Side-chain recognition in a minibinder designed against RsfS

The target was the ribosomal silencing factor RsfS from a Bacteroidota bacterium.

Target sequence: MSKRAAPAKTALPTAERLALVQEVLASKKVEDILSLDLRSLGYLLCDYFVIGTAESDRQAQAAVDGILTRLKEVEGPLDSYRVEGYEVGQWILLDLGDIIVHVQQPEVRRYYRLEELWGDAKQYPYA

Starting minibinder: DEEEEAEADREEMKAFLSLLSYLKKNGASEEVLKEVRDYFLDFLSLAREIMVEIIERERERERQ

Modelled complex:
Amino acid sequence: MSKRAAPAKTALPTAERLALVQEVLASKKVEDILSLDLRSLGYLLCDYFVIGTAESDRQAQAAVDGILTRLKEVEGPLDSYRVEGYEVGQWILLDLGDIIVHVQQPEVRRYYRLEELWGDAKQYPYA
Amino acid sequence: DEEEEAEADREEMKAFLSLLSYLKKNGASEEVLKEVRDYFLDFLSLAREIMVEIIERERERERQ
Repeated sequence: MSKRAAPAKTALPTAERLALVQEVLASKKVEDILSLDLRSLGYLLCDYFVIGTAESDRQAQAAVDGILTRLKEVEGPLDSYRVEGYEVGQWILLDLGDIIVHVQQPEVRRYYRLEELWGDAKQYPYA
Repeated sequence: DEEEEAEADREEMKAFLSLLSYLKKNGASEEVLKEVRDYFLDFLSLAREIMVEIIERERERERQ
């Protein structure tokens, strides 16, 4: 039985988006990938933060580019997203709406300790 | 002290997140909540720029 024409691409559920983000970060050799579940804290910012460590601006840029490319392949055109700090690459912020991704070089990761902002958030590292 | 500045910055962000939660509880529209969310991200991006500047200054100092 031949498949019907593929359905129009639509946004993935957040859990599938999270897995895709984590997989792309890992494929780009981003280290210390940590996801923070913000849903239980009553904040309205997003569902998850994902924080990872890149050793260089090029690696951080490649990770962000990879996420966007892969999401567009799966979901089609993205409605909106926001990227900050891409050119310098010491700390790139990618806002996907439901997930905010932070790719930080080691010094930034160590000094800022962004994960401590969320004190009681459930954290789980990516294996 | 960079660590003290980062900690103070995180405390300011916590206050801002509490404002976002308060506005939602008090019936702010989705458009207002999005605007406040965008202001938070602007603040976070400013903190990011300042932290990057601090670290670049420290790297330069170490080379001398």

Nothing was measured: all structures and effects on binding described here were predicted by computation.

The first variant combined K14→R and L17→I in the binder's first helix. K14 had rested against target L117, and L17 against target Y43, L45 and W118. Predicted affinity was essentially unchanged, and the starting sequence remained the working design. R14 kept the L117 contact, while I17 lay against L117 and W118, suggesting that this hydrophobic patch could accept a reshaped side chain.

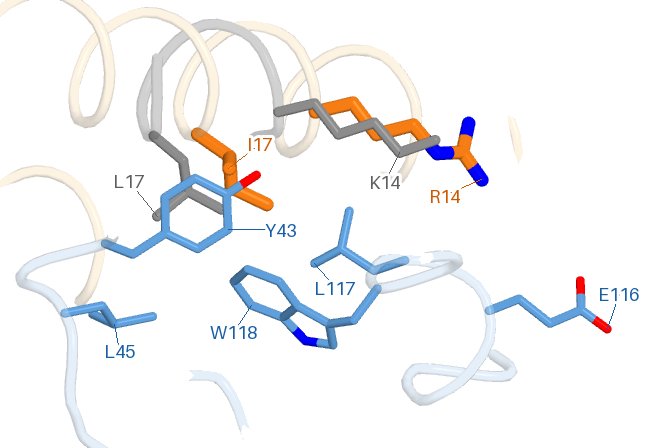
L17→I and K14→R near target Y43, L45, E116, L117 and W118, with old side chains gray, new ones orange and target residues blue. Dashes in these pictures mark polar contacts in a single prediction; the text follows the consensus of the predictions, so the two can differ.

Next, K14→M was paired with D42→W, which removed a second-helix salt bridge to target R82. Predicted binding held level, and neither substitution was kept. M14 still touched target L117, as the aliphatic stem of lysine had, and W42 found no stable partner. Neither original charge appeared essential.

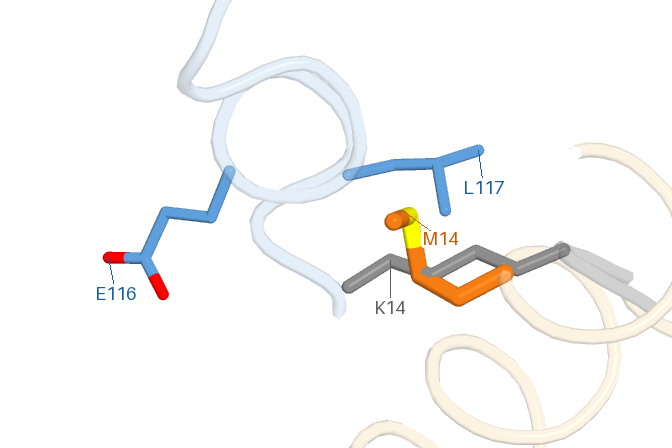
K14→M beside target E116 and L117.

K14→L and L17→V placed shorter, branched side chains opposite target L117 and the Y43, L45 and W118 patch, respectively. Predicted affinity fell. The variant could not be placed reliably on the target, so no contacts were available to explain the loss.

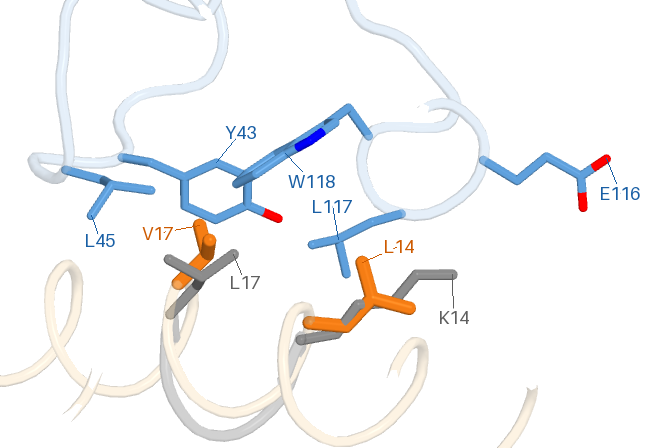
L17→V and K14→L, laid onto the earlier design's pose, with target Y43, L45, L117 and W118.

M13→L and L44→I altered a residue in each helix. Binder M13 had touched target Y112 and L117, and binder L44 had lain on the strand residues W91 and L93. Predicted binding was weaker, with no dependable binding mode. Both substitutions preserved hydrophobicity, so shape or isoleucine's lower helix propensity may have mattered.

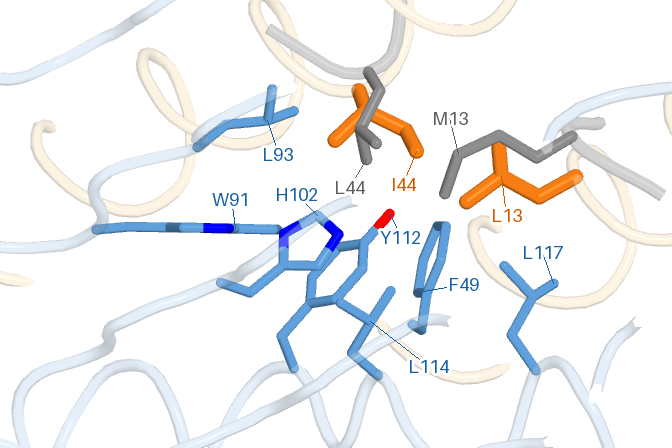
L44→I and M13→L among target W91, L93, Y112 and L117.

In the variant with D9→W and L20→R, binder D9 had only grazed target Y112, whereas L20 had rested on the target's loop residue L44. Predicted affinity dropped, and the binder's position became uncertain. A charge facing a leucine was a plausible cost, but it could not be separated from the added tryptophan.

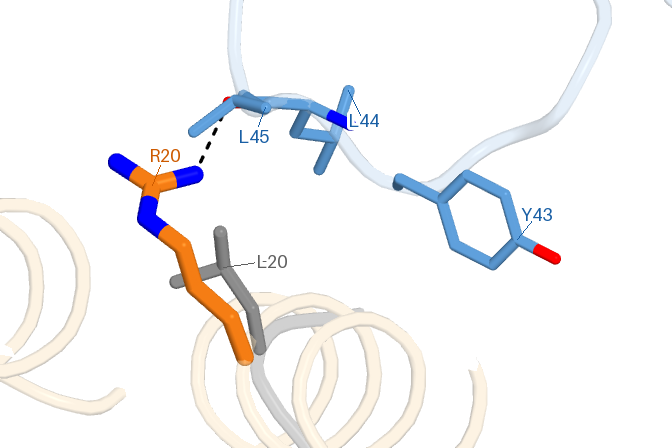
L20→R beside target Y43, L44 and L45.

D9→F, again at the fringe of target Y112, came with M51→Q, whose methionine had nestled against target Y111 and Y112. Predicted binding was much weaker, and no trustworthy complex emerged. Glutamine has roughly methionine's length, but its amide may have been poorly suited to lying against aromatic rings. The phenylalanine could also have contributed.

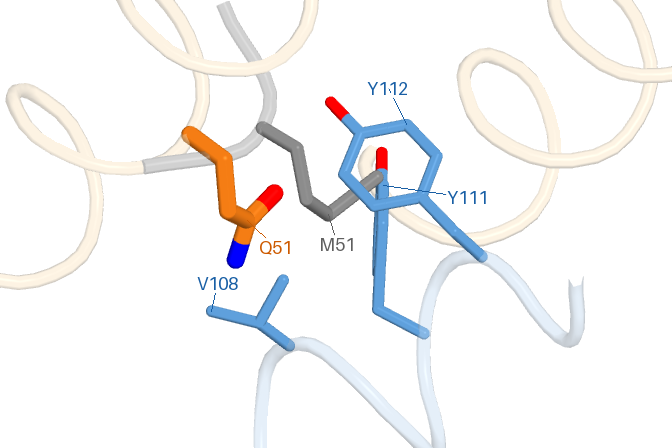
M51→Q near target V108, Y111 and Y112.

R10→I and A47→V followed. Binder R10 had hydrogen-bonded to the backbone of target Y112, touched Y112 and L117, and formed a salt bridge with E116, while lying near the like charge of R113. A47 had touched Y112. Predicted affinity stayed about the same, and the pair was set aside. I10 retained only L117, and V47 stayed on Y112. Relief of repulsion may have offset the lost polar bonds.

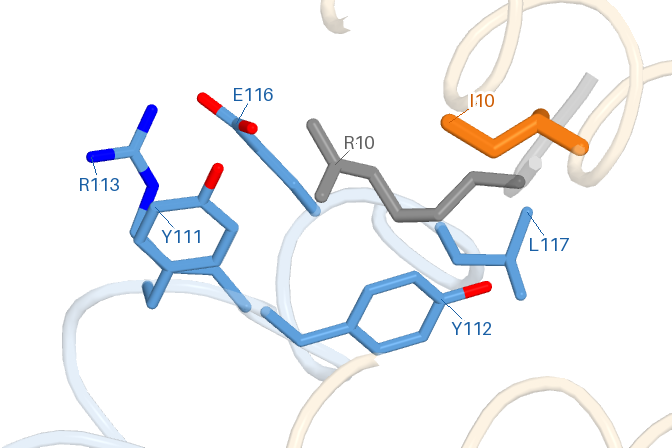
R10→I with target Y112, R113, E116 and L117.

D38→R and R48→A both changed charges on the second helix. Binder D38 had brushed target R82, and R48 had stretched over target E84 and W91. Predicted affinity declined, and the model settled on no clear arrangement. Either a new positive charge near R82 or the loss of cover over W91 could have been responsible.

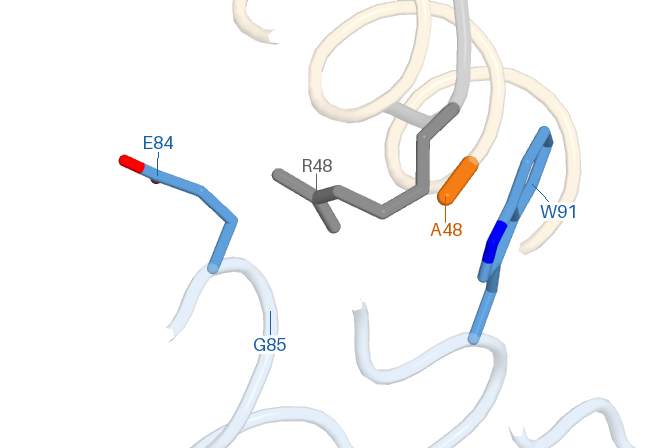
R48→A opposite target E84, G85 and W91.

M13→F and L17→M revisited the binder residues facing target Y112 and L117, and target Y43, L45 and W118. There was no appreciable change in predicted binding, and the working design stood. F13 kept both partners, and M17 kept Y43 and W118, although binder K14 slipped off L117. The new side chains seemed merely to redistribute the packing.

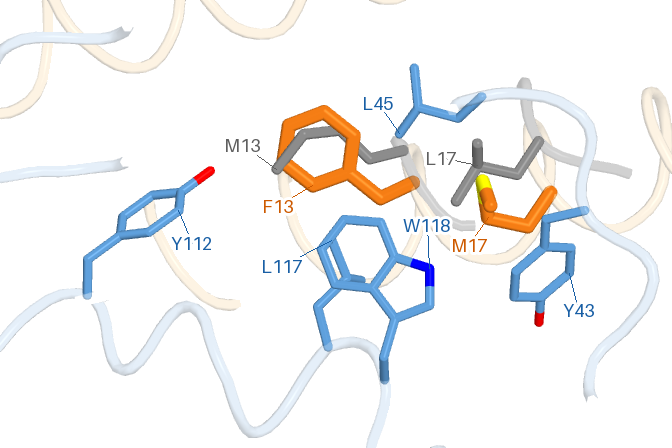
L17→M and M13→F against target Y43, L45, Y112, L117 and W118.

A6→I and L44→F enlarged binder residues that had touched target Y112 and target W91 and L93, respectively. Predicted affinity rose, and this variant became the working design. I6 remained on Y112, while F44 kept the leucine's partners and also reached target F49, H102 and L114. Additional nonpolar burial was a reasonable explanation, though it could have come from either position.

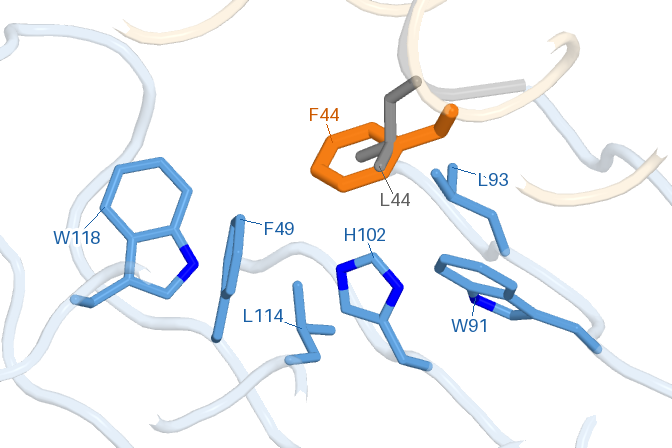
L44→F among target F49, W91, L93, H102, L114 and W118.

On that background, L17→A trimmed the leucine facing target Y43, L45 and W118, and K24→N replaced a lysine resting on target L44. Predicted affinity was little altered, and neither was adopted. A17 touched only W118, while N24 kept its neighbor and hydrogen-bonded to the backbone of target G42. The new bond may have compensated, or bulk at position 17 may have mattered little.

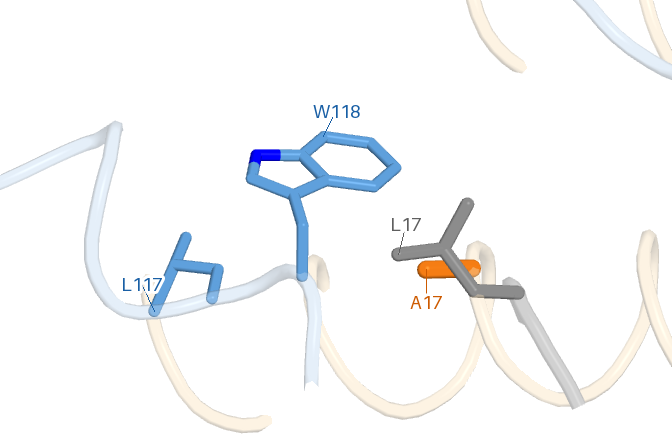
L17→A near target L117 and W118, with the old binder laid onto the new pose.

D38→R was then combined with M51→V. In the working design, binder D38 formed a salt bridge and a backbone hydrogen bond with target R82, and M51 touched target W91, V108, Y111 and Y112. Predicted binding weakened. R38 now faced R82 with a like charge, and the shorter V51 reached only V108 and Y112. Repulsion and thinner packing were both likely costs.

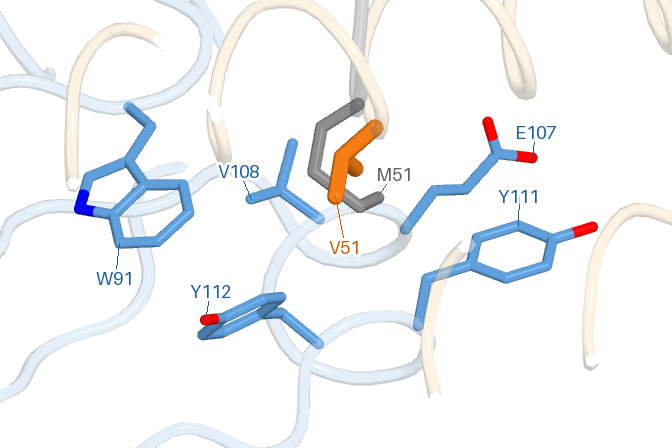
M51→V with target W91, V108, Y111 and Y112.

L17→F and A47→F put rings where binder L17 had met target Y43, L45 and W118, and where A47 had sat against target W91 and Y112. Predicted affinity fell. F17 touched target L41 and W118, but F47 only skimmed Y112, and binder F44 lost target F49. Position 47 may have had too little room for a ring.

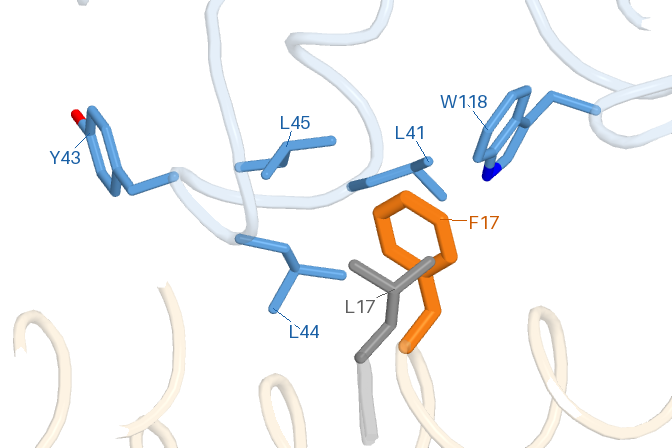
L17→F among target L41, Y43, L44, L45 and W118.

L20→R was joined to L41→F. Binder L20 had rested on target L44, and binder L41 on target R82 and D95. The result was weaker predicted binding. R20 traded its packing for hydrogen bonds to the backbone of target Y43 and L44, and F41 additionally reached target L93 and I100. Farther along, binder I54 and I55 lost target Y111 and Q90, perhaps reflecting a shifted helix. New contacts alone had not ensured a gain.

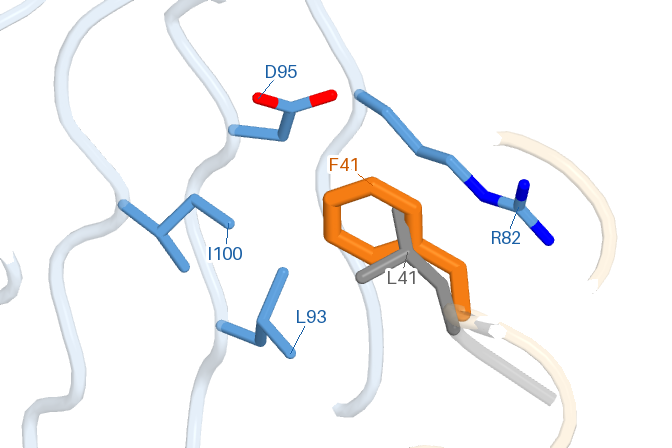
L41→F beside target R82, L93, D95 and I100.

L41→I changed the same binder leucine over target R82 and D95, while F44→L restored the original residue in place of the ring contacting target F49, W91, L93, H102 and L114. Predicted binding was stronger, and both substitutions entered the working design. I41 touched only R82, and binder L44 only L93 and H102. In the first helix, I6 gained target Y111 and D9 hydrogen-bonded to Y112, but both contacts had also appeared in weaker variants, so the cause remained unclear. The ring at position 44 was evidently dispensable in this setting.

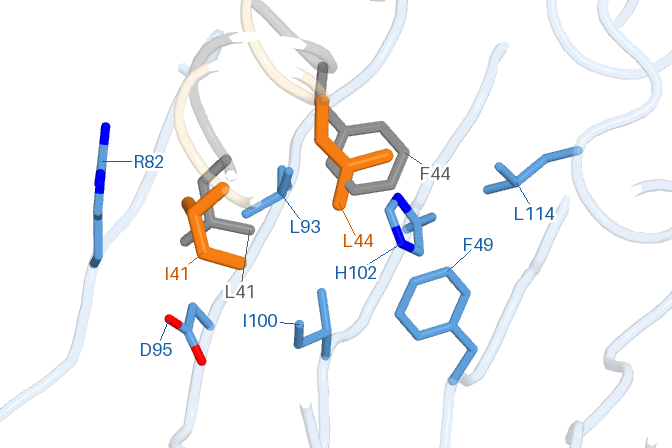
F44→L and L41→I with target F49, R82, L93, D95, H102 and L114.

K14→D reversed the charge of the binder residue lying on target L117, and E56→Y replaced one that by now had no persistent target contact. Predicted affinity fell sharply. D14 left L117 and only brushed target Y43, Y56 found no partner, and binder E7 and R10 lost their interactions with target R113. Since arginine and methionine had been tolerated at position 14, the short, acidic aspartate was the likelier cause, though it was not tested alone.

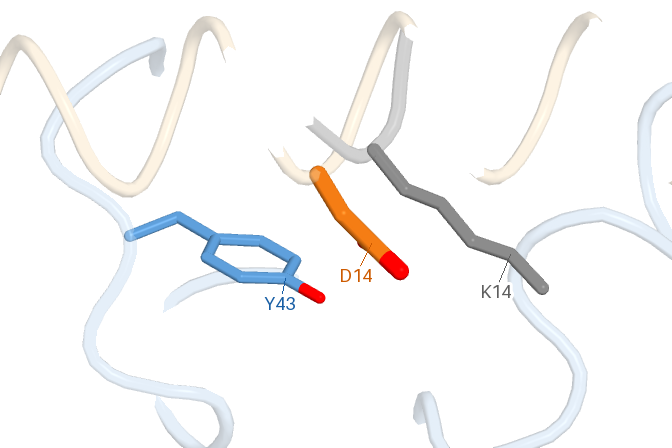
K14→D near target Y43, with the old binder laid onto the new pose.

L17→F was paired with S21→V. Binder L17 now touched only target W118, and S21 had no lasting contact with the target. Predicted affinity increased, and both substitutions were retained. F17 stayed on W118, binder M13 also reached that ring, and V21 remained without a steady partner. Closer packing around the tryptophan may have helped, but the contacts did not settle the matter. The result also suggested that A47→F had been the liability in the earlier variant containing F17, although the backgrounds differed.

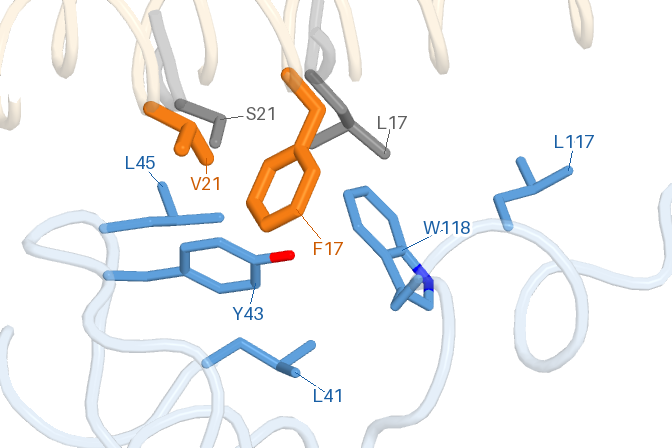
L17→F and S21→V near target L41, Y43, L45, L117 and W118.

That variant was the best overall. It differed from the start by A6→I, L17→F, S21→V and L41→I, with a confidently modelled interface and much stronger predicted binding.

Final minibinder: DEEEEIEADREEMKAFFSLLVYLKKNGASEEVLKEVRDYFIDFLSLAREIMVEIIERERERERQ

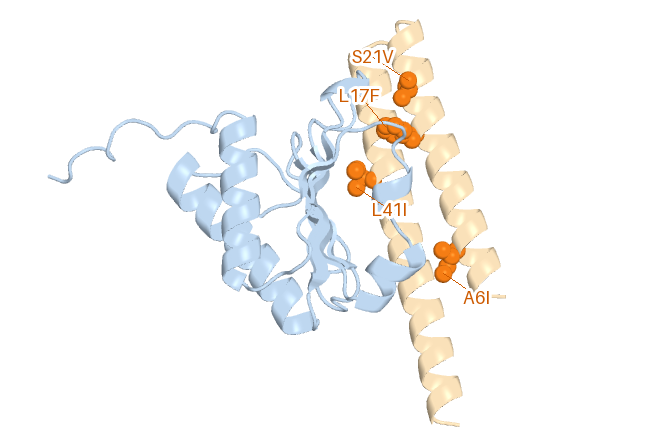
The final complex, with the target pale blue, the binder pale orange and side chains that differ from the start as orange spheres.

The predictions favored nonpolar cover for the target's aromatic and aliphatic surface. On the binder's first helix, I6 met target Y111 and Y112, M13 and F17 met W118, and a long side chain at position 14 lay on L117. On the second, F40 covered target L45 and W118, leucine at 44 met L93 and H102, and a small residue at 47 and methionine at 51 fitted against W91 and Y112. Isoleucine suited position 41 beside target R82, and I55 extended the packing to V108.

Complementary charges bordered this surface in the model: binder E7 with target R113, R10 with E116, R37 with D95, D42 with R82, and R59 with E107. Binder R48 lay across target E84 and W91. The bridges from positions 10 and 42 could be lost without an evident penalty, and the others were not tested directly.

The predictions disfavored variants with aspartate at binder position 14, arginine at 20 or 38, aromatic rings at 9, 41 or 47, isoleucine at 44, alanine at 48, or glutamine or valine at 51. Because substitutions always came in pairs, these cautions remained inferences. Overall, the model favored well-fitted hydrophobic side chains edged by compatible charges, rather than simply the greatest number of contacts.